Student: The target is a DRBM domain-containing protein from Rhizoctonia solani.

Target sequence: MPSNNIWTLRIDPAKNNWLEKLNEWAQIFKTSVDWEVISSTNEDKQIVHSAIPTIRGIRMSDCTGYGSSKKAAKNDAAKKLSDQERLVRYN

Starting minibinder: SLSEEQMAWYGLMLEFLVEMAPKMSPRALRRHLRLYIRRLERAEASPGARRLKRRILRMARRELRRVERRVAAEAAQ

In silico complex, binder last:
């Protein structure tokens, strides 16, 4: 039985490419994702990034992503947007 | 419960769905609107978001009525 959720990003599990698919989604709707990225150092002296997405002026702090690079943080946020079914898709 | 900001995101999703409507069959649009409304009805709104939730639901239900008429008309042909 197919279990396609029409409100989640379609990713290749082997690629973990949530950010790439979010950007494709944004292109379909002729919009962009604005990112607020904050970098800090954790107690283990490792750099940690957070990324907060904004689309059309709506800031989604509850979908903040975290990662060891800025790209990884944005990728994590994209996954959260998809998991929470915040992204309408055309198929 | 959803804040006003989170509820505004539901409003944005409806705007995107309406923007895509001309590229969708009436049956596909009906499915998307039914899912959207069901999700929004189940979402608890904080006190500051309740008026916005009602407004978004009214708009979504209006769109659903329009597409339901289109689906019924096509089924009668």
């Amino acid at each position: 039985m197919p279990s396609n959720n029409i409100w989640t990003l379609r990713i290749d599990p082997a690629k973990n490419n949530w950010l790439e698919k979010l950007n494709e989604w944004a292109q379909i709707f002729k919009t962009s994702v604005d990112w607020e990225v904050i970098s800090s150092t954790n107690e283990d002296k490792q750099i940690v990034h957070s990324a907060i997405p904004t689309i059309r002026g709506i800031r989604m702090s509850d979908c903040t992503g975290y990662g060891s690079s800025k790209k990884a943080a944005k990728n994590d946020a994209a996954k959260k947007l998809s998991d929470q079914e915040r992204l309408v898709r055309y198929n | 419960s959803l804040s006003e900001e989170q509820m505004a995101w539901y409003g944005l999703m409806l705007e995107f769905l309406v923007e895509m409507a001309p590229k969708m069959s009436p049956r596909a649009l009906r499915r998307h609107l039914r899912l959207y409304i069901r999700r929004l009805e189940r979402a608890e709104a904080s006190p500051g978001a309740r008026r916005l939730k009602r407004r978004i639901l009214r708009m979504a239900r209006r769109e659903l009525r329009r597409v339901e008429r289109r689906v019924a008309a096509e089924a009668a042909q």

Tutor: Nothing here is measured; a model predicts every structure and every effect on binding.

Student: Is the L12V, E15K mutant predicted to bind more poorly than the starting design?

Tutor: Yes, much more poorly, with no reliable pose. Binder Leu12 rests on target Ile55, Arg56 and Ile58, which shorter valine may not reach. Lys15 could also repel that arginine.

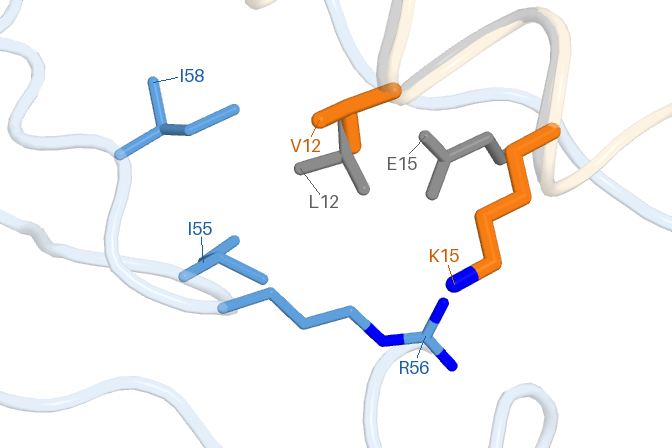
L12V and E15K on the earlier pose near target Ile55, Arg56 and Ile58, with old side chains gray, new ones orange and target residues blue. Only one of the repeated predictions is pictured each time, with dashes for its possible hydrogen bonds; a bond that most other predictions lack is treated as absent in the text.

Student: Verdict on Q6Y, W9M and F16Y?

Tutor: Severely detrimental, as predicted; the model cannot settle on a complex. Binder Trp9 covers target Ile55, Ile58, Met60 and Arg86 and hydrogen-bonds to the Arg86 backbone, a bond methionine's side chain cannot donate. Binder Gln6's bond to target Asp62 and Phe16's aromatic packing are also at risk.

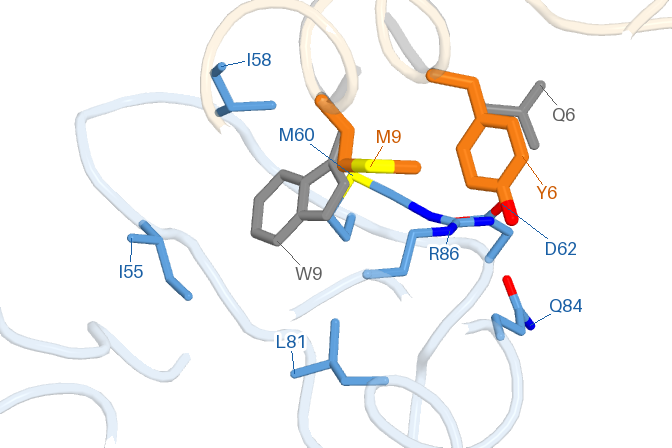
W9M and Q6Y on the earlier pose, near target Ile55, Met60, Asp62 and Arg86.

Student: Weaker or stronger with E5Y and L35M?

Tutor: Far weaker in the prediction, with no dependable placement. Binder Glu5 only grazes target Ile58, Arg59 and Ser61, while Leu35 leans on target Ile6. These modest contacts don't explain so large a loss.

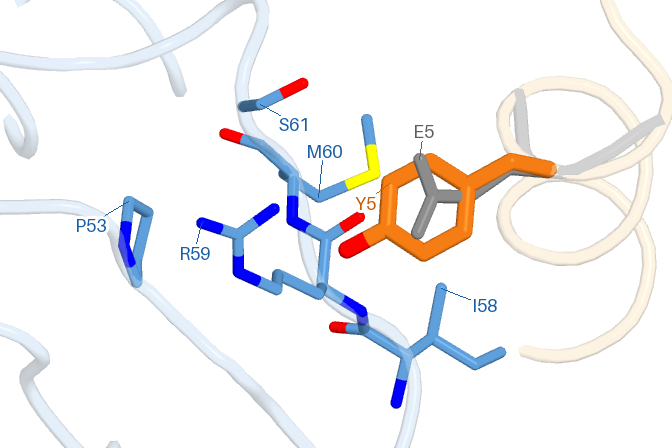
E5Y on the earlier pose, near target Ile58, Arg59 and Ser61.

Student: How would F16M and L35A change the interaction?

Tutor: They are predicted to strengthen it greatly, and this becomes the working design. Binder Met16 keeps phenylalanine's contacts with target Trp25 and Phe29, trading Arg56 for Thr31. Ala35 gives up target Ile6, and binder Glu5 gains a salt bridge to target Arg59. A flexible chain and a smaller one may let the helices seat better, though neither substitution is tested alone.

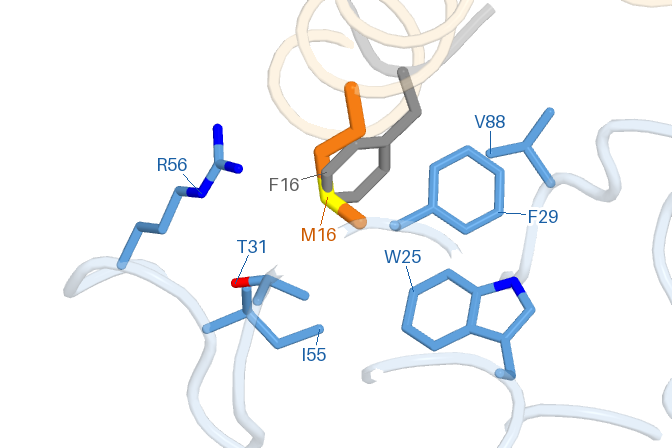
F16M beside target Trp25, Phe29, Thr31 and Arg56.

Student: Do M13L, V18I and H32F give a poorer predicted binder than the working design?

Tutor: Yes, far poorer, with no convincing pose. Binder Met13 contacts target Trp25, Leu87 and Val88, while Val18 has no steady partner. Binder His32 lies against target Arg89, Tyr90 and Asn91, where larger, nonpolar phenylalanine may fit badly.

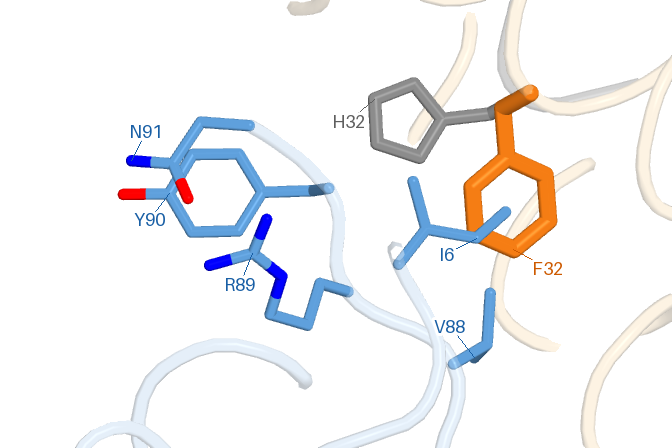
H32F on the earlier pose, near target Arg89, Tyr90 and Asn91.

Student: What is the verdict on A8L and M13F?

Tutor: Strongly detrimental, the model says. Binder Leu8 gains packing on target Ile58, and Phe13 trades target Trp25 and Leu87 for Trp7. However, binder Trp9 loses target Ile55, and Glu5 loses its salt bridge. The added bulk may push the first helix out of position.

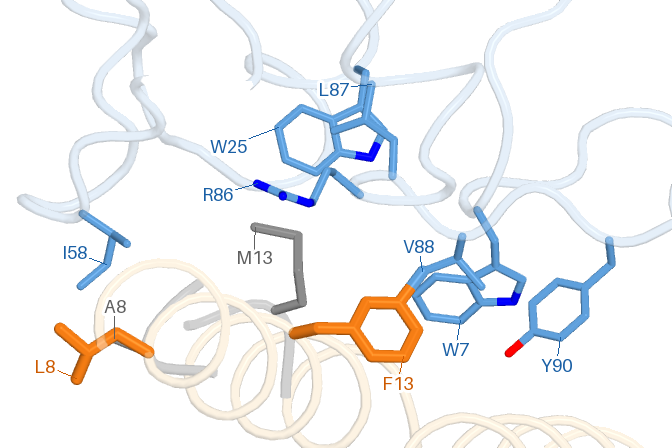
M13F and A8L among target Trp7, Trp25, Ile58 and Val88.

Student: Is binding weaker or stronger with Y10H and M16Y?

Tutor: Much weaker, by prediction, and no pose is trustworthy. Binder Tyr10 packs against and hydrogen-bonds to target Arg86, which histidine may be too short to do. Tyrosine at 16 could crowd target Trp25 and Phe29.

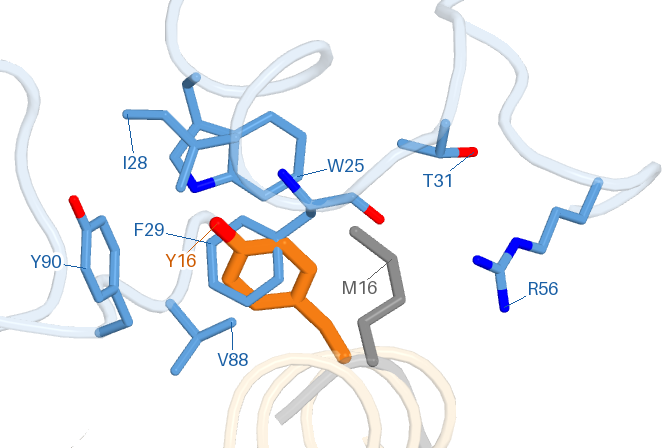
M16Y on the earlier pose, near target Trp25, Phe29 and Thr31.

Student: What would M13L, M20Q and H32A do to the interaction?

Tutor: They are expected to strengthen it, and all three enter the working design. Binder Leu13 nestles among target Trp7, Trp25 and Val88. Gln20 loses target Ile28 but keeps Phe29 and Tyr90, adding a hydrogen bond to the tyrosine. Ala32 largely withdraws from the target's tail, and Glu5's salt bridge goes. Credit can't be divided, but Leu13 is tolerated here, suggesting that V18I or H32F contributed to the earlier loss.

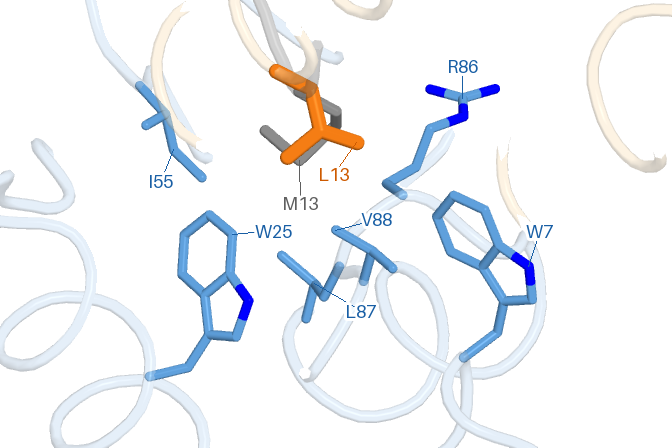
M13L beside target Trp7, Trp25 and Val88.

Student: Is the Y36F, R39F mutant a poorer binder?

Tutor: Yes, the prediction is far poorer, without a credible complex. Binder Tyr36 and Arg39 both lie against target Trp7, and Arg39 forms a salt bridge with target Glu85. Phenylalanine cannot supply that charge, a likely cost, though Tyr36's hydroxyl disappears too.

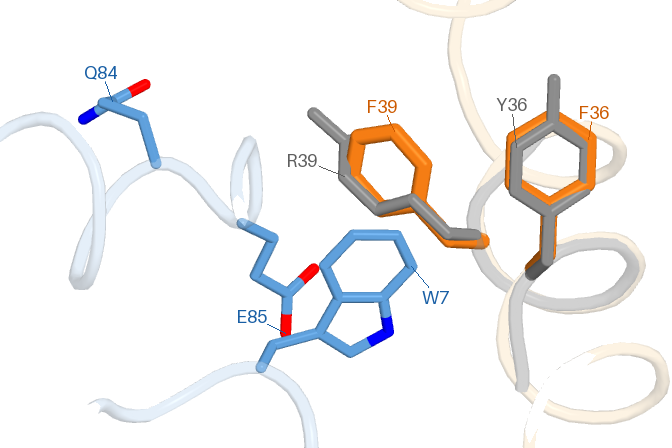
R39F and Y36F on the earlier pose, near target Trp7 and Glu85.

Student: Your verdict on M16F and A35Q?

Tutor: Predicted to be detrimental. Binder Phe16 trades target Thr31 for Val88, and Gln35 hydrogen-bonds to target Trp7 instead of resting on Ile6. The pose shifts, and binder Trp9 and Tyr10 lose contacts. This fits a preference for less bulk at one or both positions.

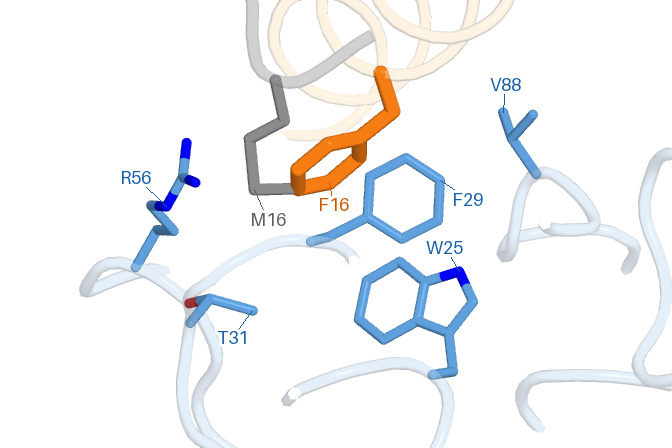
M16F beside target Trp25, Phe29, Thr31 and Val88.

Student: Weaker or stronger with Y10I, K23R and R39L?

Tutor: Computed to be far weaker, with no settled pose. Isoleucine cannot make binder Tyr10's hydrogen bonds to the backbone of target Gln84 and Glu85, and Leu39 cannot pair with Glu85's charge. Binder Arg23 also retains a positive charge near target Lys30.

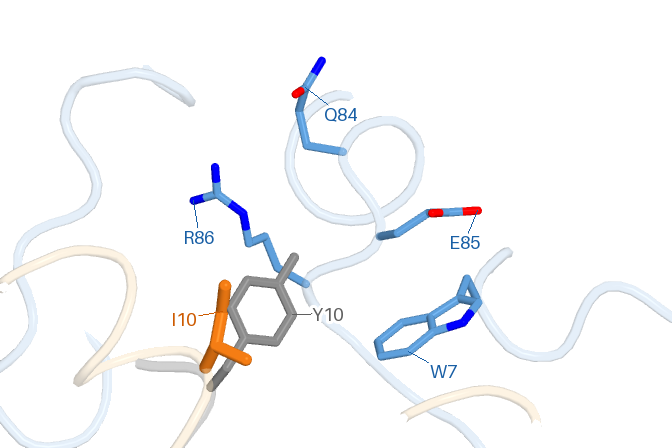
Y10I on the earlier pose, near target Trp7, Gln84, Glu85 and Arg86.

Student: How would L2W and W9H affect the interaction?

Tutor: They are predicted to weaken it sharply, leaving the placement uncertain. Binder Leu2 only brushes target Arg86, so suspicion falls on Trp9. Histidine can donate a hydrogen bond but probably cannot fill the hydrophobic site around target Trp25, Ile55, Ile58 and Met60.

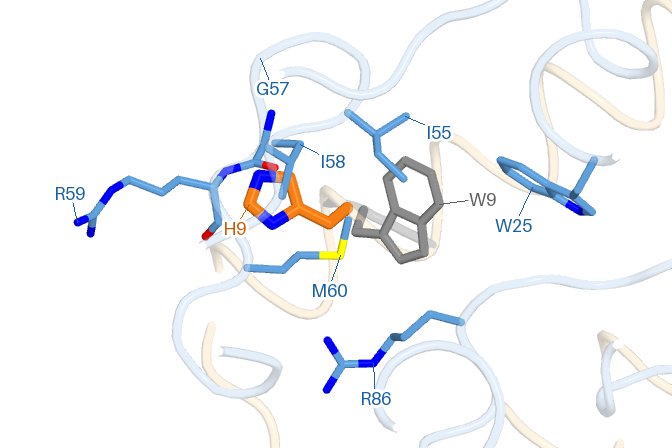
W9H on the earlier pose, among target Trp25, Ile55, Ile58 and Met60.

Student: Do Y10N, M16E and M24L make a poorer binder?

Tutor: Yes, a much poorer one is predicted, and no clear pose emerges. Binder Glu16 would put a charge against target Trp25 and Phe29, which is probably costly. Asn10 lacks tyrosine's reach, and Leu24 may disturb packing on target Tyr90.

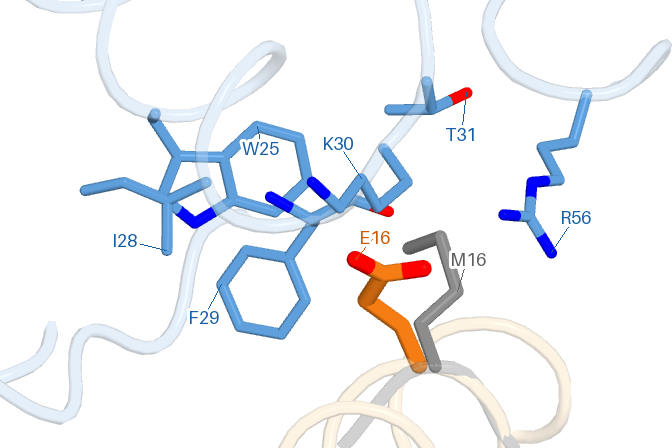
M16E on the earlier pose, near target Trp25, Phe29 and Arg56.

Student: And the verdict on K23E and A28Q?

Tutor: Beneficial in the prediction, so both join the working design. Binder Glu23 barely meets the target but removes a like charge near target Lys30. Binder Gln28 hydrogen-bonds to the backbone of target Tyr90, which alanine only skimmed. Either change could account for the gain.

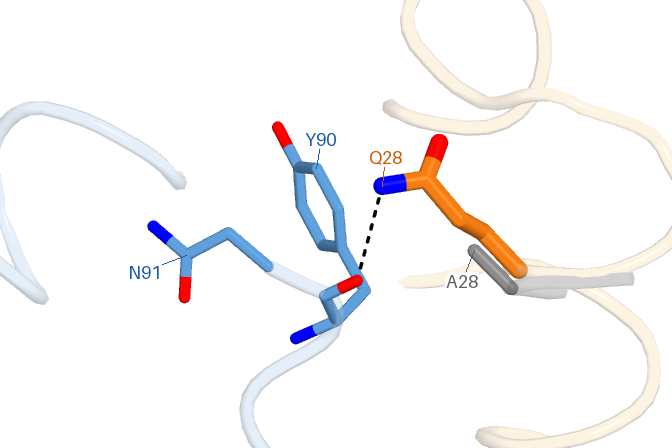
A28Q beside target Tyr90 and Asn91.

Student: Is the binder weaker or stronger with E5Y and M16Y?

Tutor: Far weaker, the model predicts, and it finds no reliable arrangement. Binder Glu5 rests on target Ile58, and Met16 fits among target Trp25, Phe29, Thr31 and Arg56. Every mutant with tyrosine at 5 or 16 fares badly, perhaps through crowding, but always alongside other substitutions.

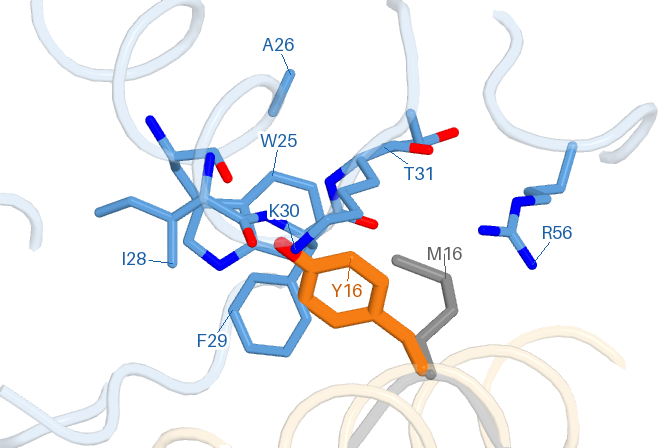
M16Y on the earlier pose, among target Trp25, Phe29, Thr31 and Arg56.

Student: How would W9Y and L13Q alter the interaction?

Tutor: They would weaken it greatly, according to the model, which cannot place the binder with confidence. Tyrosine has a different shape and hydrogen-bond geometry from binder Trp9. Gln13 would bring a polar amide among nonpolar target Trp7, Trp25 and Val88.

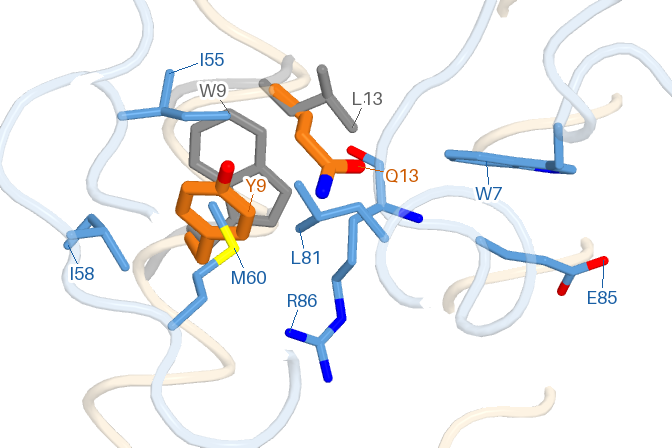
W9Y and L13Q on the earlier pose, near target Trp7, Ile55, Met60 and Arg86.

Student: Is the E19F, R39N mutant a poorer binder?

Tutor: Yes, far poorer by prediction, with an unresolved pose. Binder Glu19 pairs with target Arg56, and binder Arg39 with target Glu85. Neutral replacements forfeit both salt bridges, which plausibly explains the loss.

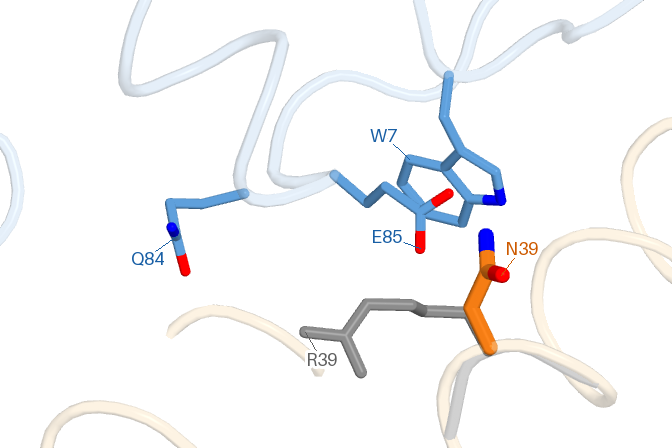
R39N on the earlier pose, near target Trp7 and Glu85.

Student: Verdict on L13S, L17Y and Q28K?

Tutor: Predicted to be highly detrimental. Small binder Ser13 loses leucine's packing on target Trp7, Trp25 and Val88. Tyr17 contacts target Val88 instead of Phe29, and Lys28 loses the bond to target Tyr90. The hydrophobic center is probably left underfilled.

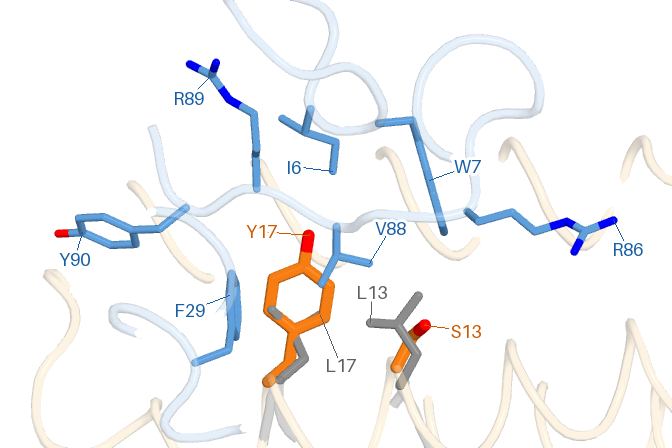
L17Y and L13S near target Trp7, Phe29 and Val88.

Student: Which design comes out best overall?

Tutor: The one carrying M13L, F16M, M20Q, K23E, A28Q, H32A and L35A. Its interface is confidently modelled, and it is predicted to bind far better than the starting design.

Final sequence: SLSEEQMAWYGLLLEMLVEQAPEMSPRQLRRALRAYIRRLERAEASPGARRLKRRILRMARRELRRVERRVAAEAAQ

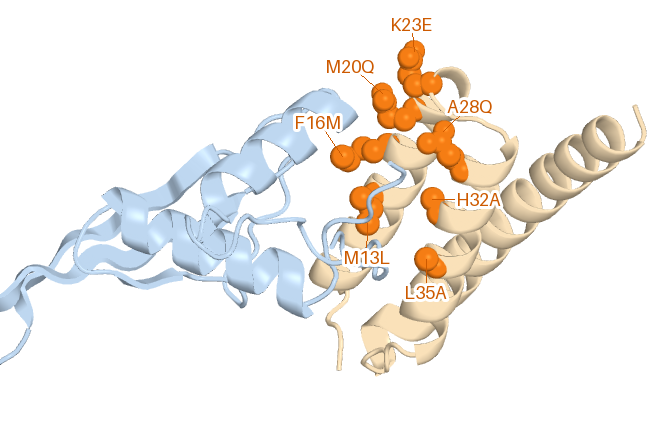
The final complex, with the target pale blue, the binder pale orange and substituted side chains as orange spheres.

Student: What does this target want from a binder?

Tutor: The predictions favor a closely fitted hydrophobic face on the first helix, though grouped substitutions leave individual roles as inferences. Binder Trp9 fills the site around target Ile55, Ile58 and Met60 and bonds to the Arg86 backbone. Leu12 covers target Ile58, while medium-sized, nonpolar Leu13 and Met16 suit the patch around target Trp25.

Around that core, they favor polar partners: binder Tyr10 for the backbone of target Gln84 and Glu85, Gln20 and Gln28 for target Tyr90, Glu19 for target Arg56, and Arg39 for target Glu85. Small side chains appear to suit binder positions 32 and 35.

The predictions argue against replacing binder Trp9, Tyr10 or Arg39, putting rings or polar groups at 13 or 16, and placing positive charge at 23, near target Lys30.